# Mutating a minibinder against a DUF488 domain-containing protein

The target was a DUF488 domain-containing protein from Bacillota.

Target sequence: MKKPTGKLYTSNPQGLRYLKEDAELLQITRAGADLPNTTVVKELSPSPYLFKLFVNEWKGKPAEQWWDNYKERFNEELKNETKLIGLRYVYKKLLAGNNVVLICFCSDHRICHRKLVGGEFFKTYGGVKVLELNPVKQDQLSLF

Starting binder sequence: SLAYVVELQERLIERLERASPEHRDELRRIRRIAEEGSIRAMREVLRELRRVLEEVDDDDAVVQFVFLRGGFGLEVARRARRANQ

The two are predicted to dock like this:
């Protein structure tokens, strides 16, 4: 079976300064300003429903109160056609040997959908090396 | 749910039947295994489809297999969490 030769990165905008090779920059956010030199892939952002739930109920609260619920809901969304379109778009690039960066705005990668897509889904099932470009302080020696 | 995973599986089998007619008998056997509809049958289906993909030069089929495996893996993980609640 053909294996991907492209590398996958996850990052927030600040982490992009640590990128050491050419890569396609894909912004996977539902809201916020479009970043320069990026392509927006809304298919890999939380659905409008999950985004609204996060903003209205969970934002600003300790992550231990909501992250497990968010993760369960987002992982179910990964099993729908919209997400499949986004996942295929990324994986075809990696399979062709292109490097990709998935970008969202969160400061803590451990409680962000970019980890669920990159550090968990693609790493576990895609046979892809995945590296977070801006890991939080306690995880600086572990890039997932 | 398993329902979406089963749909992805059927799409992949149909693709492989078109892309690799020489594997048609093997793909028919794999489809019969899939008819059981259990997690155990799905693991065997994934194993057998991967073996076919080692002999087929079809990038779109590889992509479809990865997302079949991923969807199945997410469903197994979901069920494991609920069993522990």
């Amino acid at each position: 079976m053909k294996k991907p030769t492209g590398k996958l990165y996850t990052s927030n905008p600040q982490g992009l300064r640590y990128l050491k090779e050419d890569a396609e920059l894909l912004q996977i956010t539902r809201a916020g300003a479009d970043l320069p030199n990026t392509t927006v892939v809304k298919e890999l952002s939380p659905s409008p429903y999950l985004f609204k739930l996060f903003v209205n109920e969970w934002k600003g609260k300790p992550a231990e109160q909501w992250w497990d619920n968010y993760k369960e809901r987002f992982n179910e969304e990964l099993k729908n056609e919209t997400k499949l379109i986004g996942l295929r778009y990324v994986y075809k690039k990696l399979l062709a040997g292109n490097n990709v960066v998935l970008i969202c705005f969160c400061s803590d990668h451990r409680i962000c959908h970019r980890k669920l897509v990159g550090g968990e889904f693609f790493k576990t099932y895609g046979g892809v090396k995945v590296l977070e470009l801006n890991p939080v302080k306690q995880d600086q020696l572990s890039l997932f | 749910s398993l329902a979406y995973v089963v749909e992805l599986q059927e799409r992949l089998i149909e693709r492989l039947e078109r892309a690799s007619p020489e594997h048609r008998d093997e793909l028919r056997r794999i489809r019969r295994i899939a008819e059981e509809g259990s997690i155990r049958a799905m693991r065997e289906v994934l194993r057998e489809l991967r073996r076919v993909l080692e002999e087929v030069d079809d990038d779109d089929a590889v992509v479809q297999f990865v997302f079949l495996r991923g969807g199945f893996g997410l469903e197994v993980a979901r069920r494991a969490r609920r069993a522990n609640q």

All structures and binding effects described here were predicted by computation, and none was measured.

## Variant 1: Y4E

Y4E, in the binder's first helix, was a probable impairment to binding. The tyrosine had rested against target K79 and N80 and hydrogen-bonded to E81. The glutamate kept only the K79 contact and lay near the like charge of target E76. Lost packing and repulsion plausibly outweighed small gains elsewhere, and the starting design remained the parent.

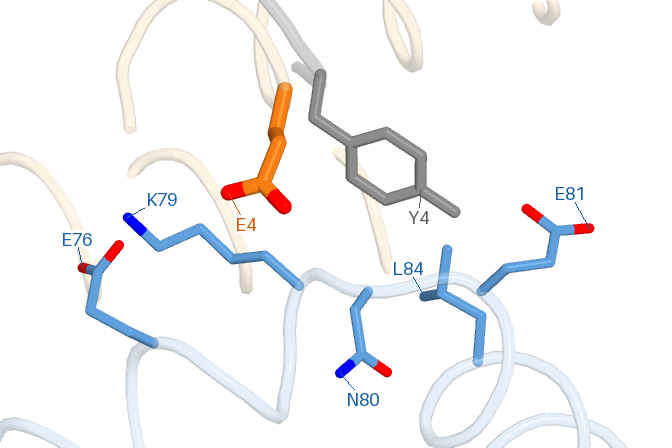
Y4E beside target E76, K79, N80 and E81, with the old side chain in gray, the new one in orange and target residues in blue. Here and below, any dashes link polar atoms that lie close in one sampled model; the text follows the consensus of the predictions, so the two can differ.

## Variant 2: R69M and L74E

The sequence containing R69M and L74E was predicted to bind about as tightly as the parent. In helix 4, binder position 69 traded a hydrogen bond to the backbone of target Y125 for contact with M1, while position 74 left target N75, L78, K79 and F121 for T124. The pose shifted, bringing binder Y4 against target L78 and F121, which may have compensated. Neither mutation was kept.

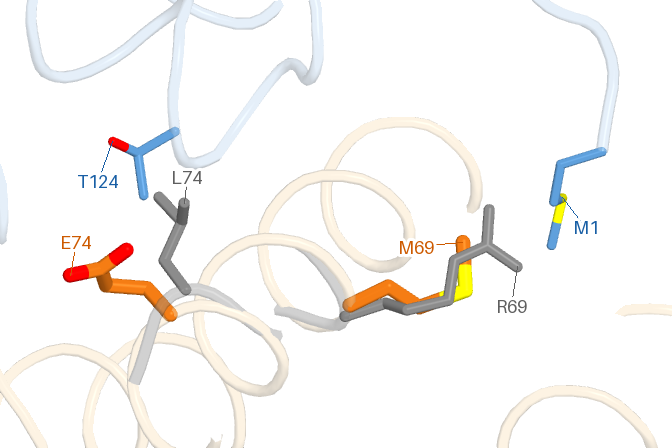
R69M and L74E with target M1 and T124, the old binder overlaid on the new pose.

## Variant 3: F67I and G70I

F67I and G70I were made together in helix 4, and the computed outcome for binding was a steep decline. Binder F67 had nestled among target L84, L87, R88, Y91, F121 and F122, with G70 just grazing F121 and Y125. The variant adopted a different pose in which neither isoleucine held a lasting contact. Branching close to the backbone may have fitted poorly, though the two effects could not be separated. Both were dropped.

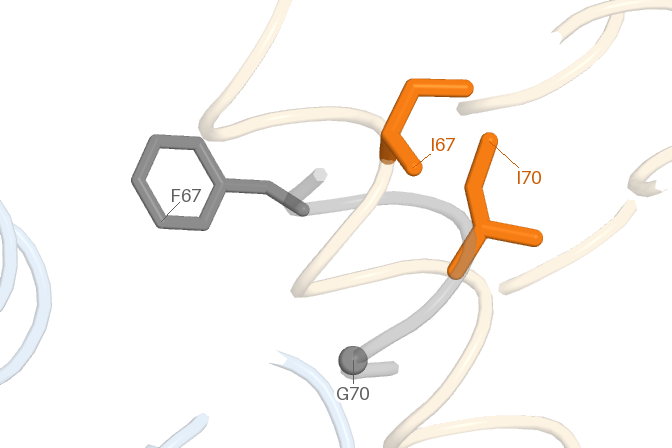
F67I and G70I, with the old binder overlaid on the new pose and no target residue near enough to draw.

## Variant 4: R50E and G70A

After R50E and G70A, the binder was expected to bind far more loosely. R50E relieved a like-charge pairing between helix 3 and target K3, and the new alanine met target F121 and Y125. Elsewhere, however, binder Y4 lost target N80 and E81, and binder R69 lost its hydrogen bond to Y125. The added methyl may have disturbed the seating of this particular parent, which was retained.

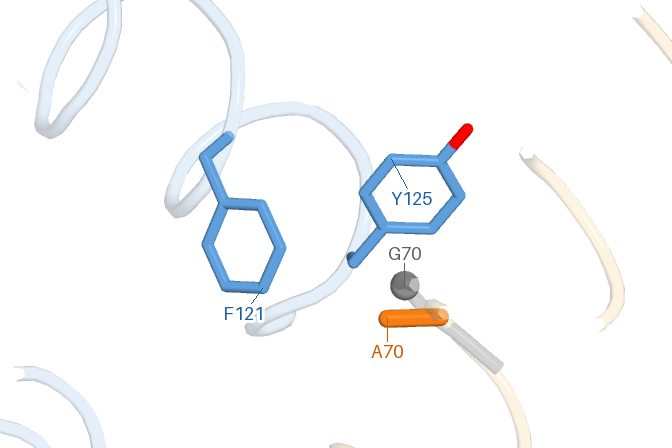
G70A next to target F121 and Y125.

## Variant 5: E75Y

E75Y amounted to a severe predicted impairment. Binder E75, on helix 4, had formed a salt bridge with target K79 despite lying near the negative E76. With tyrosine there, the binder could not be placed reliably, so there were no new contacts to interpret. The charge may have been useful, or the ring too bulky, and the mutation was discarded.

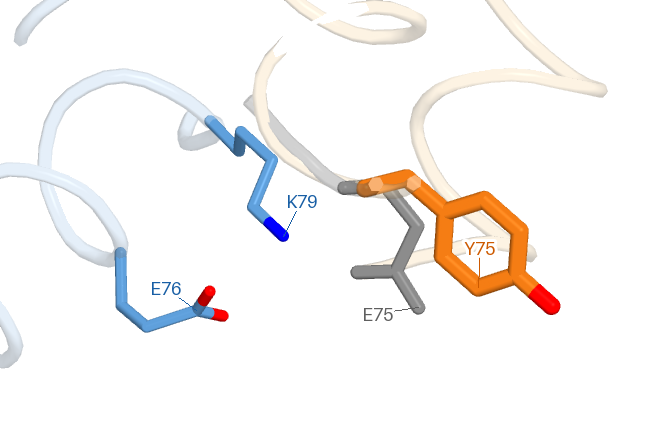
E75Y near target E76 and K79, with the variant overlaid on the parent's pose.

## Variant 6: F65Y and G70A

The sequence containing F65Y and G70A, both in helix 4, was modelled as binding much more loosely. Binder position 65 still touched target M1, and A70 again reached target F121 and Y125. Binder Y4 again let go of target N80 and E81, and binder F67 lost F122. The resemblance to variant 4 cast suspicion on G70A in this parent without isolating it. Neither mutation went forward.

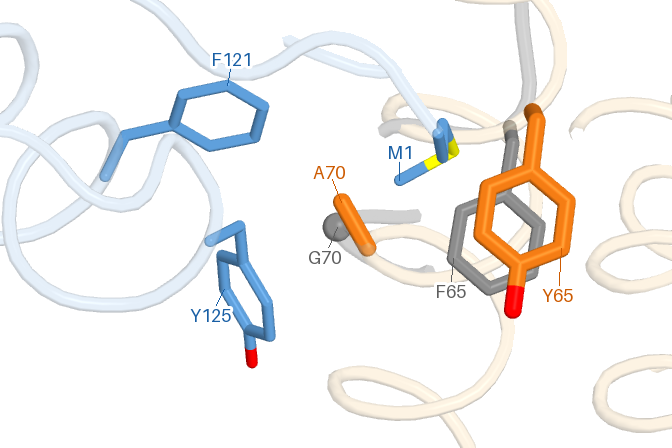
F65Y and G70A with target M1, F121 and Y125.

## Variant 7: F67Y

The binder received F67Y, and the predicted result was a large decline in binding. The phenylalanine had occupied the mostly hydrophobic pocket around target L84, L87 and F121, whereas the tyrosine variant found no dependable pose. Burying a hydroxyl takes both room and a hydrogen-bond partner, and this pocket may have offered neither. The parent stood.

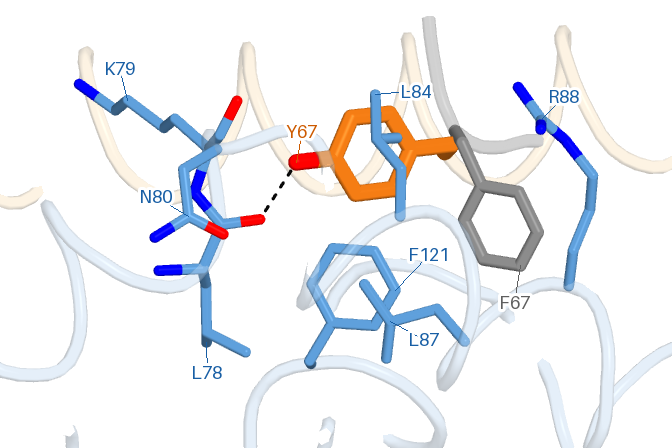
F67Y among target L78, L84, L87, R88 and F121.

## Variant 8: R11K and E75A

After R11K and E75A, the binder was predicted to hold the target far more weakly. Binder R11 in helix 1 had paired with target E81, and binder E75 with target K79. Neither replacement engaged the target consistently, even though lysine preserved the positive charge, and binder Y4, R69 and L74 also shed contacts. Losing the salt bridges was a plausible cause, with each mutation's share unknown. Both were set aside.

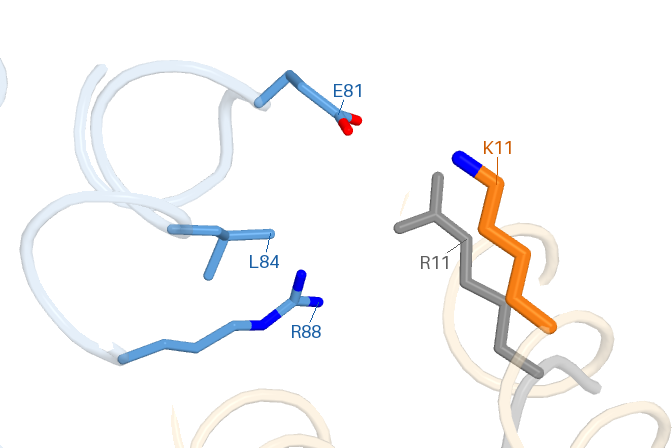
R11K near target E81, L84 and R88.

## Variant 9: V63Y

V63Y registered as a major computed impairment. The compact valine on helix 4 had lain against target R88 and Y91, and its replacement left the binder without a trustworthy placement. A large ring probably exceeded the space available, so the starting design continued as the parent.

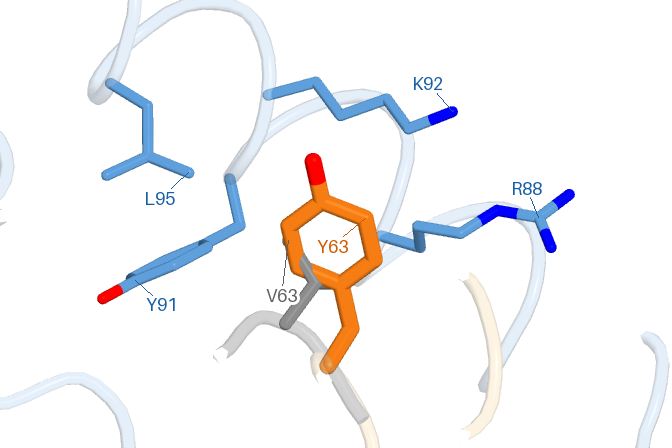
V63Y beside target R88, Y91, K92 and L95.

## Variant 10: G71F

The sequence containing G71F was predicted to bind the target more tightly. The glycine in helix 4 had only brushed target K79, but the phenylalanine reached L78, K79, L84 and F121. Covering this largely nonpolar patch apparently more than paid for the loss of binder Y4's contacts with target N80 and E81 and of binder R11's salt bridge. G71F was carried forward in the new parent.

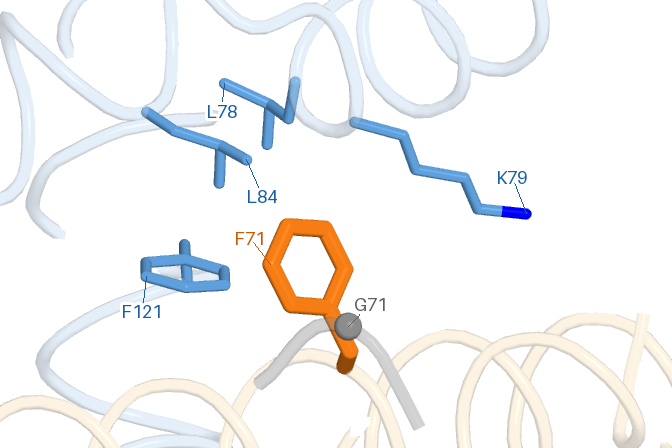
G71F with target L78, K79, L84 and F121.

## Variant 11: V62W and R82N

V62W and R82N were introduced into helix 4, with essentially no change in modelled binding. The tryptophan gave up the valine's contact with target M1 and only skimmed K3 and Y91, while the asparagine lost the salt bridge to target E72. Binder L53 and F65 also left M1, and binder V66 gained target F122. The lost contacts thus appeared dispensable, and the parent stayed as it was.

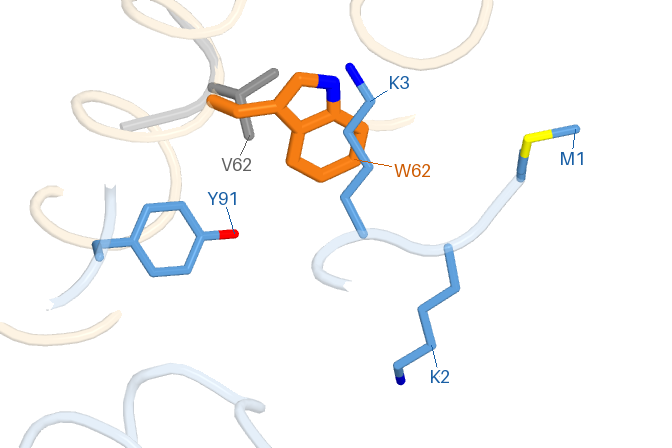
V62W near target M1, K2, K3 and Y91.

## Variant 12: D60E and F67M

After D60E and F67M, both in helix 4, the binder was expected to bind more tightly. Binder D60 had formed a salt bridge with target K92, and the longer glutamate reached R88 as well. Methionine kept the contacts F67 made in this parent, with target L84, L87, R88 and F121, and added Y91, perhaps because a flexible chain followed the pocket better. Binder Y4 also regained target N80 and E81. This variant alone could not apportion the credit, and both mutations joined G71F in the parent.

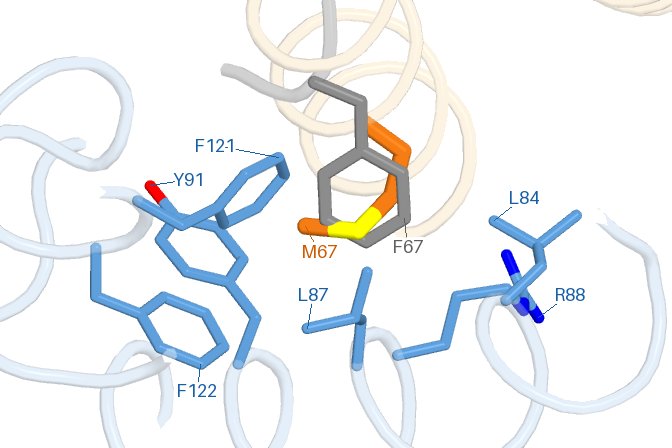
F67M among target L84, L87, R88, Y91, F121 and F122.

## Variant 13: Y4F and G70A

Y4F with G70A was a probable wash for predicted binding. Binder F4 could not hydrogen-bond to target E81, but it lay against K79, N80, E81 and L84. Binder A70 met target F121 and Y125 more fully than glycine had. The heavy losses of variants 4 and 6 did not recur, suggesting that any cost of alanine depended on the surrounding sequence. Neither mutation was adopted.

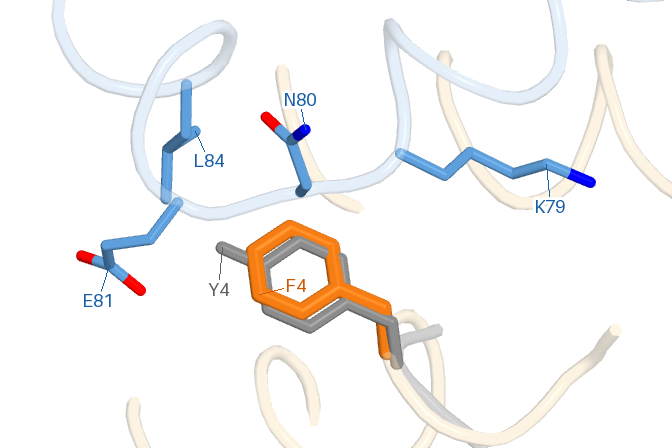
Y4F beside target K79, N80, E81 and L84.

## Variant 14: E60D

The sequence containing the reversion E60D had about the same computed affinity as the parent. The aspartate held target K92 but no longer reached R88, and binder E54 slipped off target M1. Because this variant was the previous parent plus F67M alone, it pointed to the methionine as the main source of the gain in variant 12. The parent kept E60.

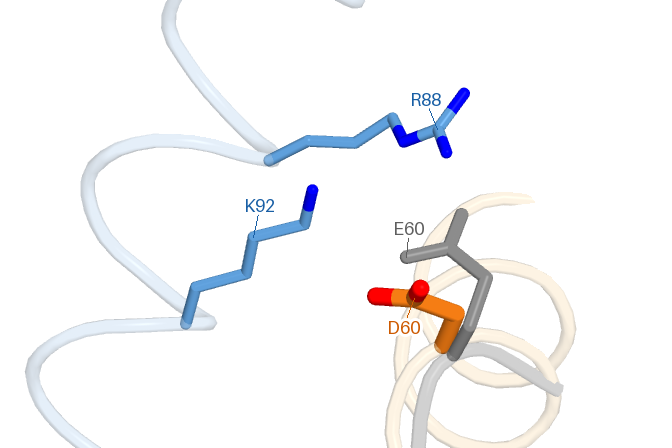
E60D with target R88 and K92.

## Variant 15: E60D and F65L

E60D was combined with F65L, and the predicted outcome for binding was a decline. This time the aspartate held neither target R88 nor K92, and the leucine lost the phenylalanine's contact with target M1. In helix 1, binder Y4 lost some contacts as L8 and L12 gained others. Since E60D alone had been neutral, F65L or the combination was the likely cause. The pair was rejected.

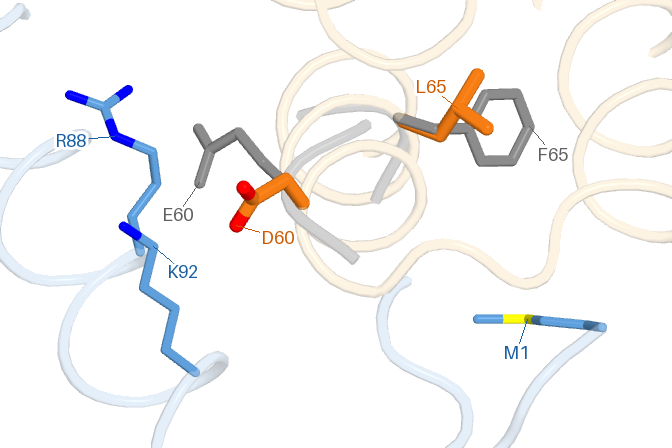
E60D and F65L with target M1, R88 and K92.

## Variant 16: Y4F

After Y4F alone, the binder was expected to bind much as before. As in variant 13, the ring stayed against target K79 and N80 and exchanged hydrogen bonding with E81 for packing against E81 and L84. Taken with Y4E, this suggested that the ring mattered more than its hydroxyl. The similar result with and without G70A also indicated that alanine was roughly neutral here. Y4 was retained.

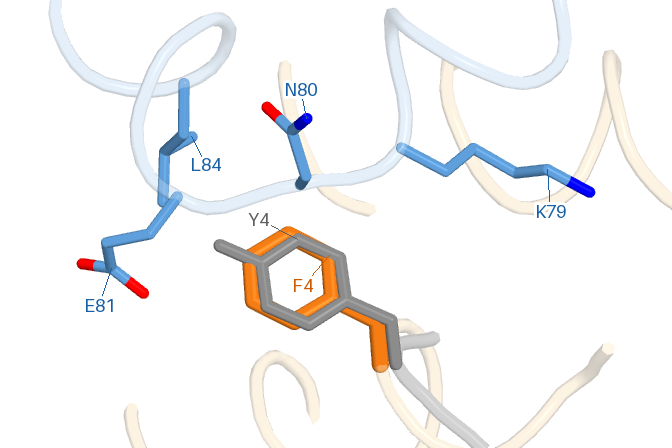
Y4F with target K79, N80, E81 and L84.

## Variant 17: Q64M and G70A

Q64M with G70A came out as a probable wash in the predictions. Binder position 64, on helix 4, scarcely reached target R88 with either side chain, and A70 once more met target F121 and Y125. Binder R69 gained a hydrogen bond to the backbone of target G126 and binder A77 touched Y125, while binder Y4 released N80 and E81. These gains and losses may have cancelled, and the parent was unchanged.

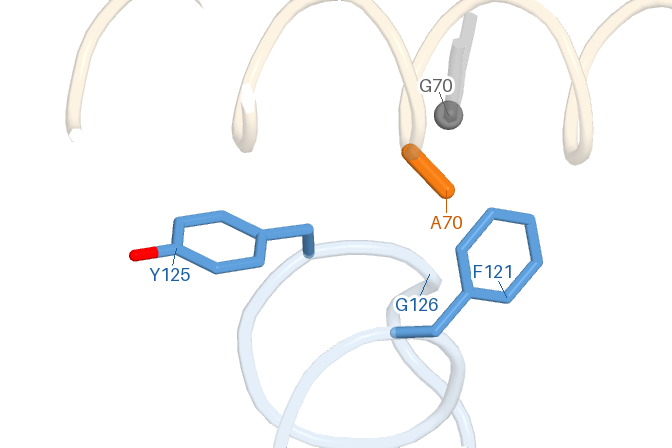
G70A beside target F121, Y125 and G126.

## Variant 18: G70P and L74Q

The sequence containing G70P and L74Q was predicted to bind far more loosely. The proline contacted target F121 and Y125, which glycine had hardly reached, but the glutamine abandoned the leucine's site among target N75, L78, K79 and F121 for Y125. Binder Y4 also lost target N80 and E81. Proline tends to distort helices and glutamine is polar, so either could have contributed, although variant 2 had tolerated losing L74. Neither was kept.

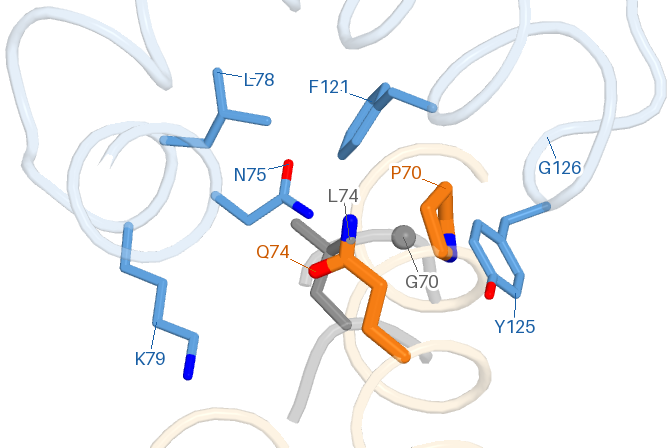
G70P and L74Q with target N75, L78, K79, F121 and Y125.

## The final design

The best design was variant 12, carrying D60E, F67M and G71F. It was predicted to bind far better than the starting design, with a confidently modelled interface.

Final binder sequence: SLAYVVELQERLIERLERASPEHRDELRRIRRIAEEGSIRAMREVLRELRRVLEEVDDDEAVVQFVMLRGFFGLEVARRARRANQ

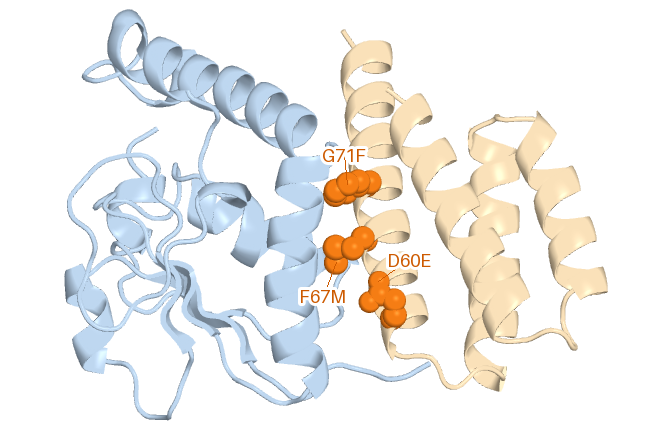
The whole final complex, with the target in pale blue, the binder in pale orange and the side chains that differ from the start as orange spheres.

## What this target wants from a binder

The predictions favored a helix 4 that filled the hydrophobic surface formed by target L78, L84, L87, Y91 and F121. Phenylalanine at binder position 71 and methionine at 67 were the best-supported choices, flanked by a compact valine at 63 and leucine at 74. Glycine was the safest residue at 70, with alanine tolerated in the final parent.

Around that core, they favored an aromatic ring at binder position 4 against target K79 and N80, and keeping binder R11 and E75 opposite target E81 and K79. Either acidic residue served at binder position 60, near target K92, and F65 seemed worth preserving. Binder positions 62, 64 and 82 accepted the substitutions tried.

The predictions argued against tyrosine at binder positions 63, 67 and 75, and against glutamate at 4. Isoleucine at 67 or 70 and proline at 70 also looked best avoided, although that evidence came only from paired mutations.